Designing an antibody Fv against a grass ELMO domain-containing protein

The starting design is an antibody Fv that sits across helices and an adjoining loop of its target, an ELMO domain-containing protein from the grasses (Poaceae). Every structure and binding effect described here is inferred by computation, and none has been measured.

The target sequence, possibly a single domain: ISSAAKPRSLIGAVFLNLLIENDRAFDILYCITFKLMDRKWLEMHATYMDFNTVIKSTRRQLERELLLEDIQQIEDMPSYSFLAR

The starting design: VH: QVQLLESGGKLVKPGGSLRLSCAASGFTISEKNLIWIRQAPGKGLEWISYIIRRFDITIYADSLMGRFTISRDNAKNSLYLQMNSLRTEDTAVYYCARTTRAGSPYGTPTYTLQHWGQGTLVTVSS VL: DIVMTQSPLSLPVTPGEPASISCRSSQSLSDSGGNTYLEWYLQKPGQSPQLLIYLVSNRASGVPDRFSGSGSGTDFTLKISRVEAEDAGVYYCMQTIDVLGTFGGGTKVEIK

In silico complex, binder last:
């Protein structure tokens, strides 16, 4: 683990490790994160005042998915399906 | 069939160290996320640490950061909890557990704790 | 940190009678997708905890239908329609909306 990285969250730690080891999976997780955030913005009828709330909800969902017993690769995340829509 | 078996709990003096083990069978430990949970006598359950299969990322409850270390040995199919600088407040039964997916296939699923060990008692007392 | 508060702390019950256990969270456990991340566990004397209910109201495999969960937002209830002797133990609610699950303080159900 890099001495310059001090991840405080599961999603942050996953991103940092993917950046080093798997560019494709990093890019996929980035796209999942952005797409999920966009969907949550719409679902919540958010305004700019809700930005932190949308970010928190997005992180919570991604991290819940990463704790599922059957996630072996990023493409196994339920939110991966949003990339095809 | 999935089984988890903790061992290593014993009486230790304050300031001491102890390593707990959790032997897994029925699954490959490197393929799953694993958790330590403790329960002080007569008290409730407290999640204390987990190790994530992906990159062996470790996370700890804030109050315990720096004193406890979770790790695993894939060759022995075992999970460990190294406890240092023990305090009387650390007296508890320690459980290892494994998360299991639950929920709708097309909804956002949740994790559940369906597989627990039997627990191992750590007593910190002079 | 999401604090989970249970009541009552102790619940003596006559066999065959109903029981009701309350759990309140300091934050909503619902997400924008419509799921609510609340679980119930039972710890029988001398045993490790076992899952009863997930996502508020879904019974885990093998859990009798006398157990039911309900609630939304921050207020949740576990009901036992007819308590049996084997139901004695401590009941815990747990939130799973965060990576770090937190348990309620427990409700001890005693058979009179």
């Amino acid at each position: 683990i890099s001495s310059a990285a001090k991840p405080r969250s599961l999603i942050g730690a996953v991103f940092l490790n993917l950046l080093i080891e798997n560019d494709r999976a990093f890019d996929i997780l980035y796209c999942i994160t952005f797409k999920l955030m966009d969907r949550k913005w719409l679902e919540m009828h958010a305004t700019y005042m809700d930005f932190n709330t949308v970010i928190k909800s997005t992180r919570r969902q991604l991290e819940r998915e990463l704790l599922l017993e059957d996630i072996q690769q990023i493409e196994d995340m339920p939110s991966y399906s949003f990339l095809a829509r | 069939q999935v089984q988890l078996l903790e061992s290593g709990g014993k009486l230790v003096k304050p300031g001491g160290s102890l390593r707990l083990s959790c032997a897994a069978s029925g699954f490959t430990i490197s393929e799953k996320n694993l958790i330590w949970i403790r329960q002080a006598p007569g008290k409730g359950l407290e999640w204390i640490s987990y190790i994530i299969r992906r990159f062996d990322i470790t996370i700890y409850a804030d109050s315990l950061m720096g004193r406890f270390t979770i790790s695993r040995d894939n060759a022995k199919n075992s999970l460990y909890l190294q406890m240092n600088s023990l305090r009387t407040e650390d007296t508890a039964v320690y459980y290892c557990a494994r998360t299991t997916r639950a929920g709708s296939p097309y909804g956002t699923p949740t994790y559940t704790l369906q597989h627990w060990g039997q627990g191992t008692l750590v007593t910190v007392s002079s | 940190d999401i604090v989970m508060t249970q009541s009552p702390l102790s619940l003596p019950v006559t066999p065959g009678e109903p029981a009701s256990i309350s759990c309140r969270s300091s934050q909503s456990l619902s997400d924008s997708g419509g799921n609510t991340y609340l679980e119930w566990y039972l710890q029988k004397p001398g045993q490790s905890p076992q899952l009863l209910i997930y996502l508020v109201s879904n019974r885990a495999s093998g859990v009798p239908d006398r157990f039911s969960g309900s609630g939304s937002g921050t207020d949740f209830t576990l009901k036992i329609s007819r308590v049996e002797a084997e139901d004695a133990g401590v009941y815990y609610c747990m939130q799973t909306i965060d990576v770090l699950g937190t348990f309620g303080g427990g409700t001890k159900v005693e058979i009179k």

Numbering runs sequentially along each chain. Antibody residues are always marked heavy or light, and unmarked residues belong to the target.

The heavy chain covers a hydrophobic patch formed by Leu10, Val14, Leu18 and Leu67, and sets basic side chains against Glu69 and Asp70 in the loop. The light chain pairs aspartates with Arg60 and Arg64, while light Ser32 reaches out to Lys40 and Glu43. This design is the first lead.

The first new design has phenylalanine in place of heavy Arg53 and arginine in place of light Val99, and predicted affinity is much lower. Heavy Arg53 hydrogen-bonds to the Ile71 backbone and rests on Gln72, whereas the phenylalanine finds no lasting partner. Light Arg99 keeps the valine's contact with Leu10 but loses Glu63 and Leu67. Either loss could be responsible.

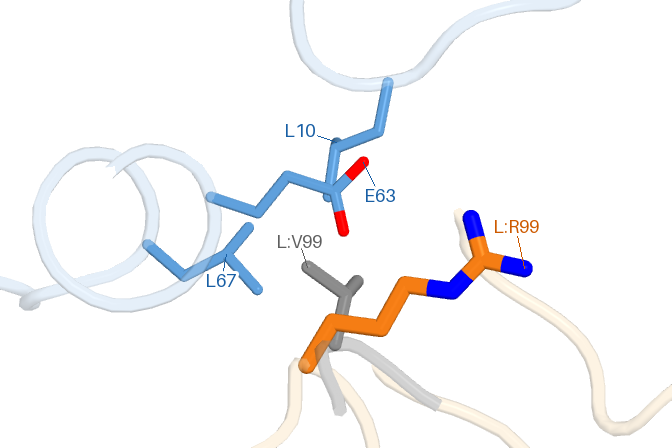
Arginine in place of light Val99 near Leu10, Glu63 and Leu67, with the old side chain gray, the new one orange and target residues blue. These views use one predicted model apiece and draw its polar contacts as dashes; the description keeps to bonds found in a majority of the models.

With valine in place of heavy Ile57 and threonine in place of heavy Tyr111, the modelled interaction gets stronger. The valine stays on Leu10 and Ala13 but gives up Val14, and the threonine only grazes Leu67 and Leu68, where the tyrosine lay against Leu67. These lighter contacts do not explain the gain. Both mutations are carried forward in what is now the current lead.

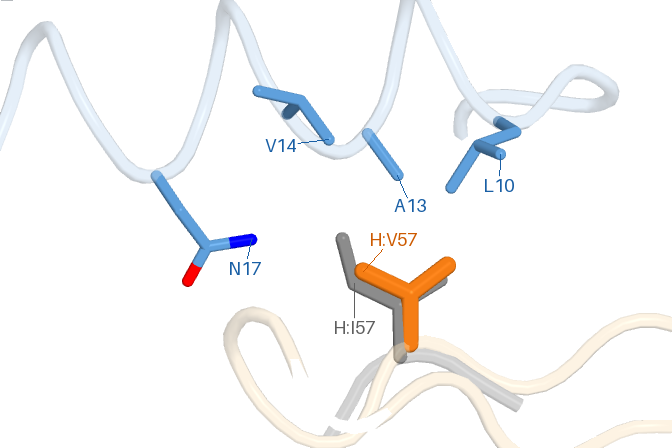
Valine in place of heavy Ile57, beside Leu10, Ala13, Val14 and Asn17.

Glutamine in place of heavy Asn33, together with tyrosine in place of heavy Arg54, leaves predicted affinity essentially unchanged. The glutamine touches Leu67 and moves the asparagine's backbone hydrogen bond from Leu67 to Leu68. The tyrosine trades Val14 for Gln73 and Ile74. Gains and losses may cancel, and neither mutation is kept.

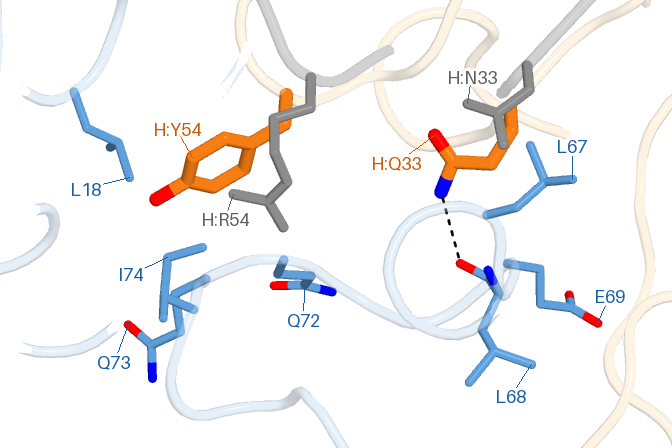
Tyrosine in place of heavy Arg54 and glutamine in place of heavy Asn33, with Leu67, Leu68, Gln73 and Ile74.

Putting isoleucine in place of heavy Phe55 and tyrosine in place of light Asp98 is predicted to destabilize the complex severely. In the current lead, the phenylalanine spans Val14, Asn17, Leu18 and Glu21, and the aspartate forms a salt bridge with Arg60. The variant cannot be placed reliably, perhaps because it sacrifices both a broad ring and a charge pair.

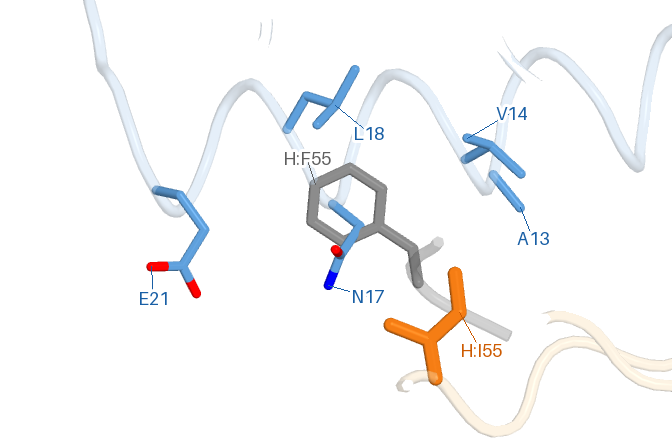
Isoleucine in place of heavy Phe55, with Val14, Asn17, Leu18 and Glu21.

A design with glutamine in place of heavy Arg98 and lysine in place of light Tyr37 is far inferior by the score. Heavy Arg98 has no persistent contact in the current lead, but light Tyr37 lies against Arg64 and hydrogen-bonds to it. Lysine would bring like charges together there, although no dependable model of this complex is available to check that idea.

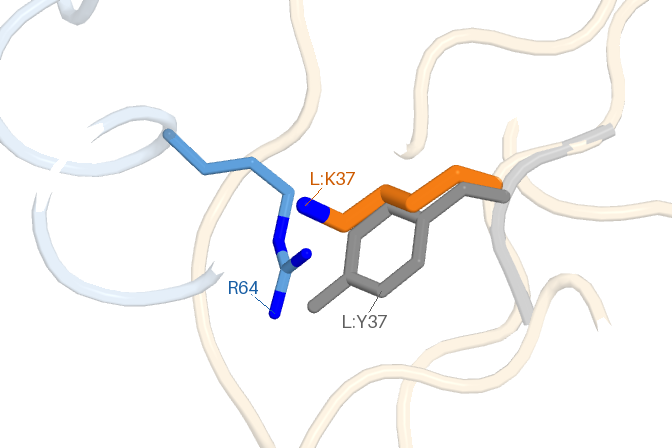
Lysine in place of light Tyr37 beside Arg64, with the variant superimposed on the earlier design's pose.

With asparagine in place of both heavy Thr100 and light Ser32, predicted affinity decreases. The heavy position just brushes Glu69 either way. Light Asn32 still touches Met44 but lacks the serine's hydrogen bonds to Lys40 and Glu43, suggesting that the reach of the small hydroxyl matters more than polarity alone.

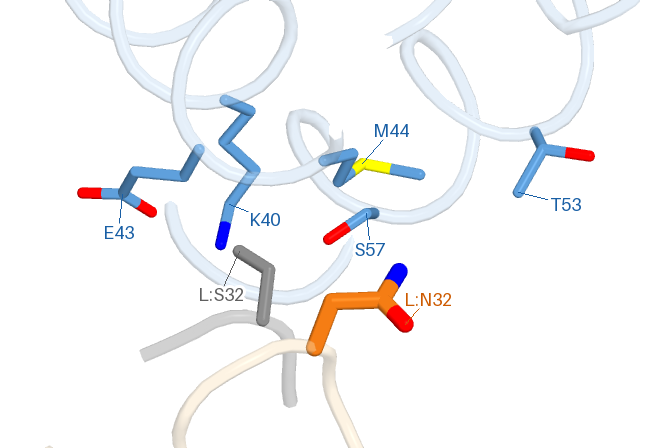
Asparagine in place of light Ser32, among Lys40, Glu43 and Met44.

Next come leucine in place of heavy Ile52 and glycine in place of light Asp98, and the modelled interaction gets much weaker. The leucine retains Leu67 but lets go of Leu10, as does heavy Val57, and glycine cannot form the salt bridge to Arg60. A new salt bridge between heavy Arg54 and Glu21 apparently fails to compensate.

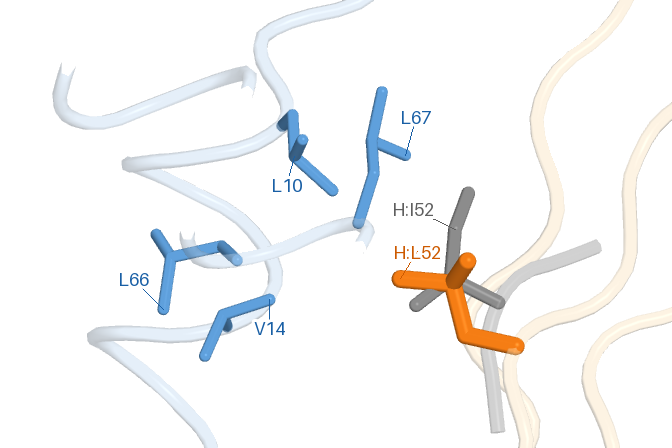
Leucine in place of heavy Ile52, with Leu10, Val14, Leu66 and Leu67.

Methionine in place of heavy Tyr50 and glutamate in place of heavy Ile59 give a far lower predicted affinity. Methionine preserves the tyrosine's contact with Leu67. The isoleucine sits against Leu10, while the glutamate only skims Arg8, Ser9 and Leu10. A carboxylate is probably a poor cover for this hydrophobic spot.

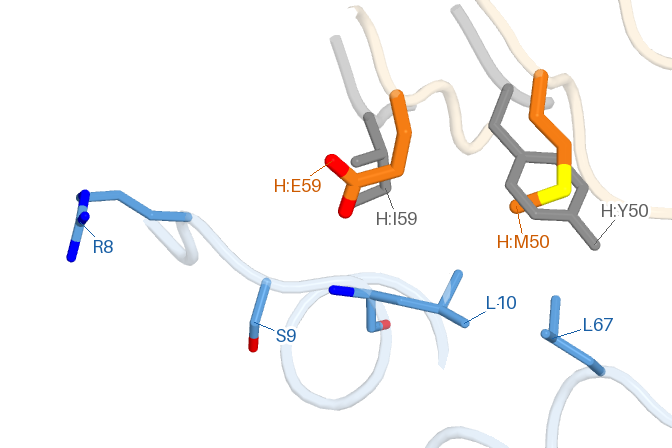
Glutamate in place of heavy Ile59 and methionine in place of heavy Tyr50, with Arg8, Ser9, Leu10 and Leu67.

With serine in place of heavy Arg54 and alanine in place of light Val99, predicted affinity increases. Where the arginine leaned on Val14, the serine hydrogen-bonds to the Ile71 backbone, taking that role from heavy Arg53. The alanine keeps Glu63 and Leu67 and releases Leu10. Smaller side chains may let the loops settle better, since heavy Phe55 now also reaches Leu66, Gln73 and Ile74, but neither mutation can be credited alone. This design becomes the current lead.

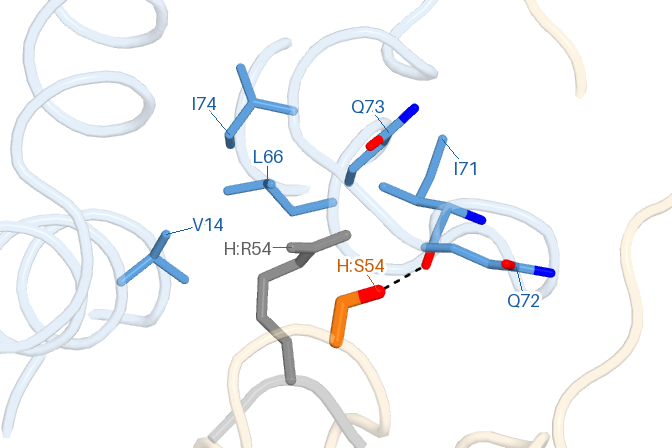
Serine in place of heavy Arg54, with Val14, Leu66 and Ile71 through Ile74.

Combining lysine in place of heavy Glu31 with glycine in place of heavy Ala102 gives a design that is inferior by the score. Like the glutamate, the lysine hardly reaches Glu69, and neither alanine nor glycine engages the target. The cost may be indirect, as heavy Ser54 and heavy Phe55 lose their hydrogen bonds to Ile71 and Asn17.

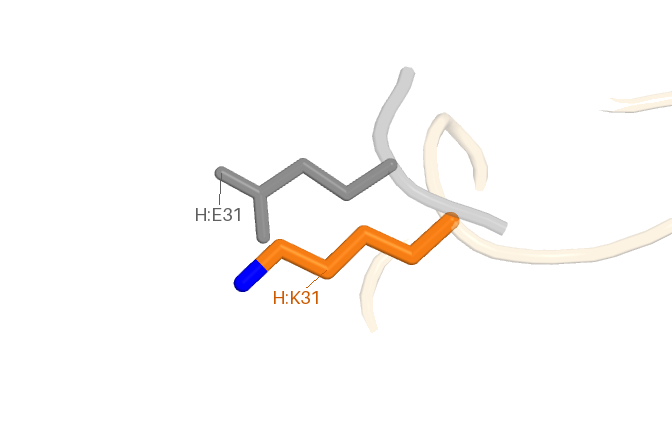
Lysine in place of heavy Glu31, with no target residue near enough to draw.

Valine in place of heavy Phe55, paired with threonine in place of light Ile97, is predicted to destabilize the complex greatly. The phenylalanine nestles among Val14, Leu18, Leu66, Gln73 and Ile74, whereas the valine touches only Asn17. The threonine preserves both the Arg60 contact and the backbone hydrogen bond to Arg64, so the missing ring is the likelier cause.

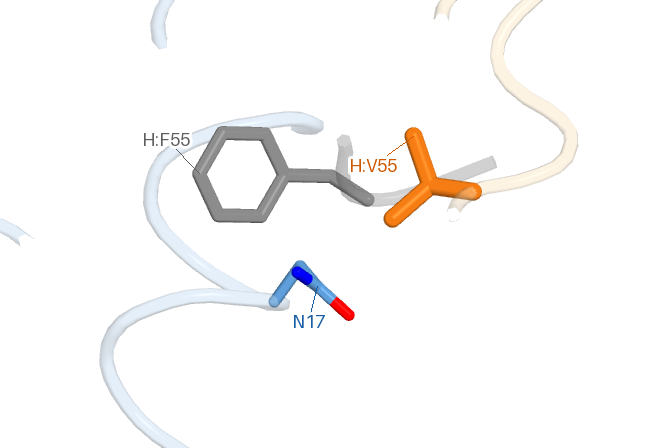
Valine in place of heavy Phe55 beside Asn17, with the old binder superimposed on the new pose.

When asparagine stands in place of heavy Ile52 and methionine in place of heavy Arg101, predicted affinity decreases sharply. The isoleucine makes only glancing contacts in the current lead, but the arginine runs along Leu68, Glu69 and Asp70 and forms a salt bridge with Asp70. Methionine cannot supply that charge, though the variant's placement is too uncertain to show what happens.

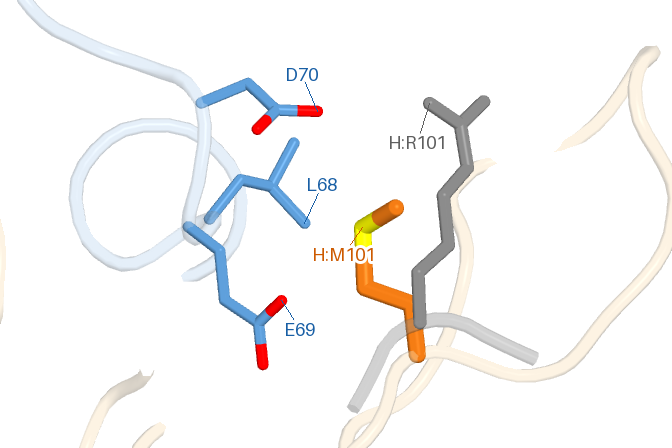
Methionine in place of heavy Arg101, with Leu68, Glu69 and Asp70.

With lysine in place of heavy Arg101 and threonine in place of light Ser32, the modelled interaction gets weaker. Lysine holds on to Leu68 and the Asp70 salt bridge but loses the contacts with Glu69. Threonine keeps Lys40 and Met44 while switching a hydrogen bond from Glu43 to Ser57. Both mutations conserve the chemistry, so shape probably matters at one site or both.

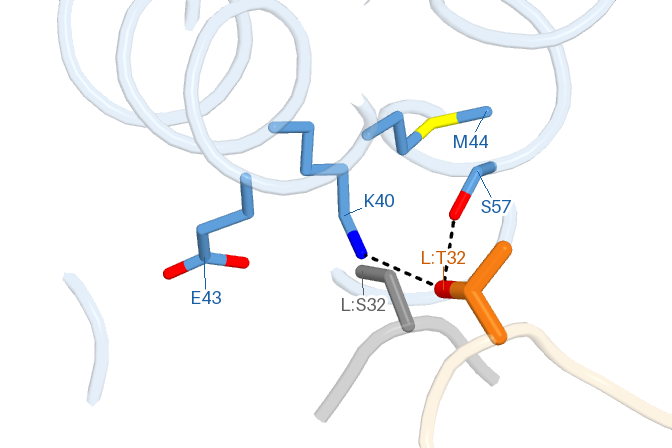
Threonine in place of light Ser32, with Lys40, Glu43, Met44 and Ser57.

A design carrying leucine in place of heavy Arg53 and serine in place of heavy Thr99 is about level with the current lead by the score. The leucine drops the arginine's contact with Gln72, and the serine, like the threonine, merely skirts Leu67 and Glu69. The arginine seems dispensable here, perhaps because heavy Ser54 now holds Ile71. The current lead stays.

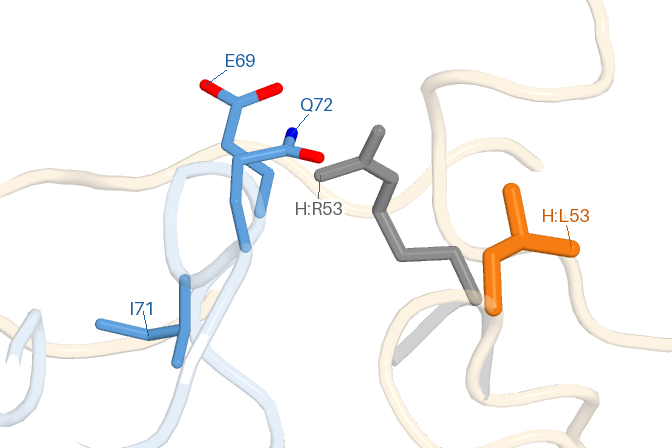
Leucine in place of heavy Arg53, near Glu69, Ile71 and Gln72.

Glutamine in place of heavy Tyr50 and glycine in place of light Ile97 make the modelled interaction far weaker. The tyrosine's contact with Leu67 fades to a graze. The glycine scarcely meets Arg60 or Arg64, losing the isoleucine's packing and its backbone hydrogen bond. Since threonine preserved both, a side chain here may help hold the backbone in position.

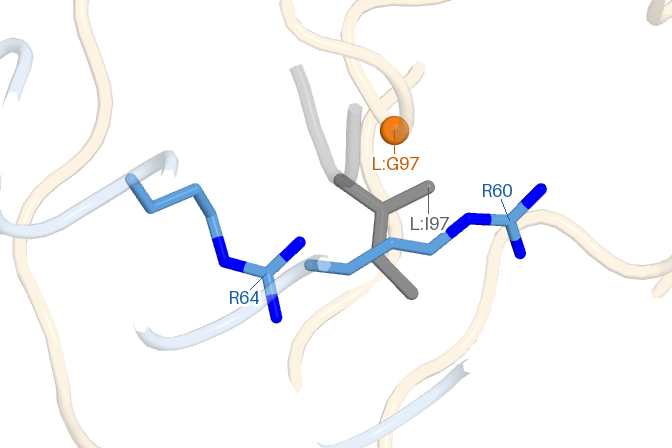
Glycine in place of light Ile97, beside Arg60 and Arg64.

For glycine in place of heavy Ser54 and aspartate in place of light Gly33, predicted affinity is lower. The aspartate gains a salt bridge to Arg64 at a position that previously just brushed Glu43. However, the serine's hydrogen bond to Ile71 passes back to heavy Arg53, and heavy Phe55 loses Val14 and its bond to Asn17. That rearrangement may outweigh the new charge pair.

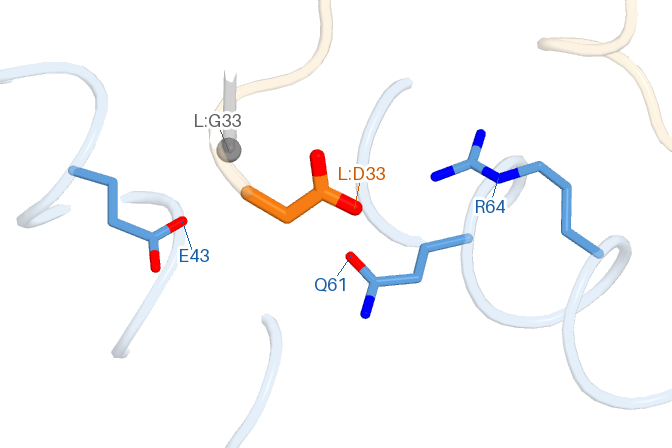
Aspartate in place of light Gly33, with Glu43, Gln61 and Arg64.

Introducing tryptophan in place of light Ser32 and glutamate in place of light Thr96 is predicted to destabilize the complex. Tryptophan keeps Met44 but forfeits the hydrogen bonds to Lys40 and Glu43, just as asparagine did, which plausibly accounts for the result. The glutamate only exchanges a faint contact with Arg64 for one with Leu67.

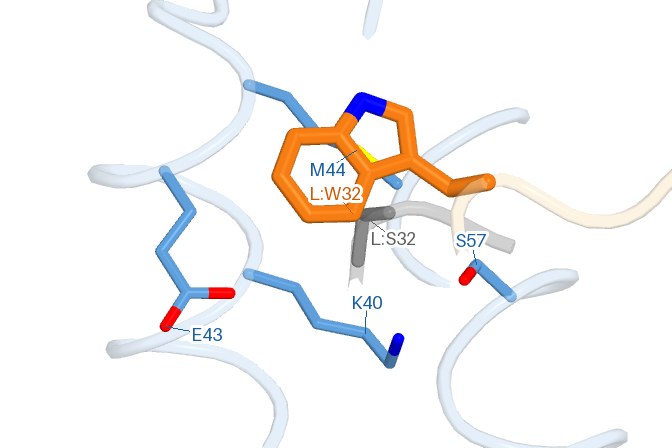
Tryptophan in place of light Ser32, with Lys40, Glu43, Met44 and Ser57.

With isoleucine in place of heavy Arg53 and glutamine in place of light Tyr37, the design is far inferior by the score. The isoleucine touches Glu69 instead of Gln72, and the glutamine hardly reaches Arg64, on which the tyrosine rests. Leucine was tolerated at the heavy position, so suspicion falls on the lost tyrosine, although branched isoleucine could carry its own cost.

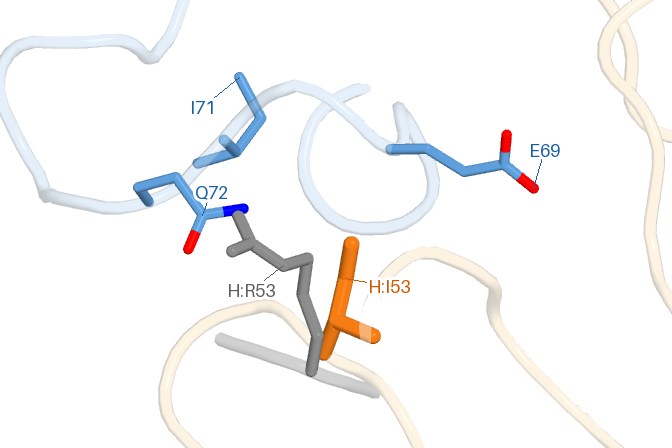
Isoleucine in place of heavy Arg53, near Glu69, Ile71 and Gln72.

The best design overall carries serine in place of heavy Arg54, valine in place of heavy Ile57, threonine in place of heavy Tyr111 and alanine in place of light Val99. Its predicted affinity is much higher than that of the starting design, and its interface is modelled with confidence.

Its sequence is: VH: QVQLLESGGKLVKPGGSLRLSCAASGFTISEKNLIWIRQAPGKGLEWISYIIRSFDVTIYADSLMGRFTISRDNAKNSLYLQMNSLRTEDTAVYYCARTTRAGSPYGTPTTTLQHWGQGTLVTVSS VL: DIVMTQSPLSLPVTPGEPASISCRSSQSLSDSGGNTYLEWYLQKPGQSPQLLIYLVSNRASGVPDRFSGSGSGTDFTLKISRVEAEDAGVYYCMQTIDALGTFGGGTKVEIK

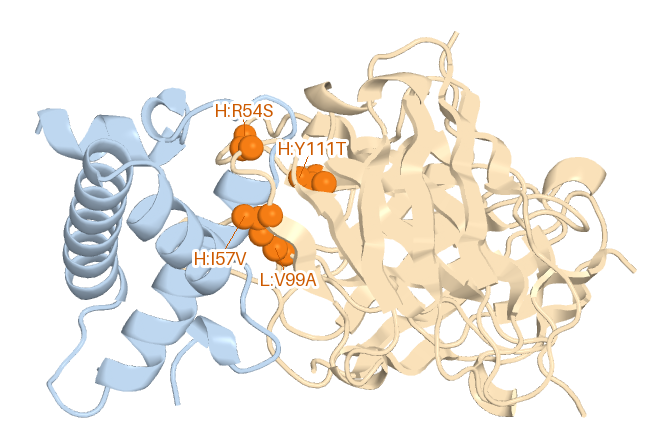
The whole final complex, with the target pale blue, the binder pale orange and side chains that differ from the start as orange spheres.

Because the mutations come in pairs, the preferences of single positions remain inferences. On the hydrophobic patch, the predictions favor aromatic rings at heavy Phe55, among Val14, Leu18 and Ile74, and at heavy Tyr50, against Leu67, with nonpolar heavy Ile59 over Leu10. Along the target's loop they favor the long, basic heavy Arg101 against Glu69 and Asp70, and a small hydroxyl at heavy Ser54 for the Ile71 backbone. Around Arg60 and Arg64 they favor keeping acidic light Asp98, aromatic light Tyr37 and a side chain at light Ile97, while light Ser32 suits Lys40 and Glu43.

Compact residues do well at heavy positions 54, 57 and 111 and light position 99. The changes to avoid, by these predictions, are removing the rings at heavy Tyr50, heavy Phe55 or light Tyr37, breaking the salt bridges to Arg60 and Asp70, enlarging light Ser32 and placing a charge against Leu10.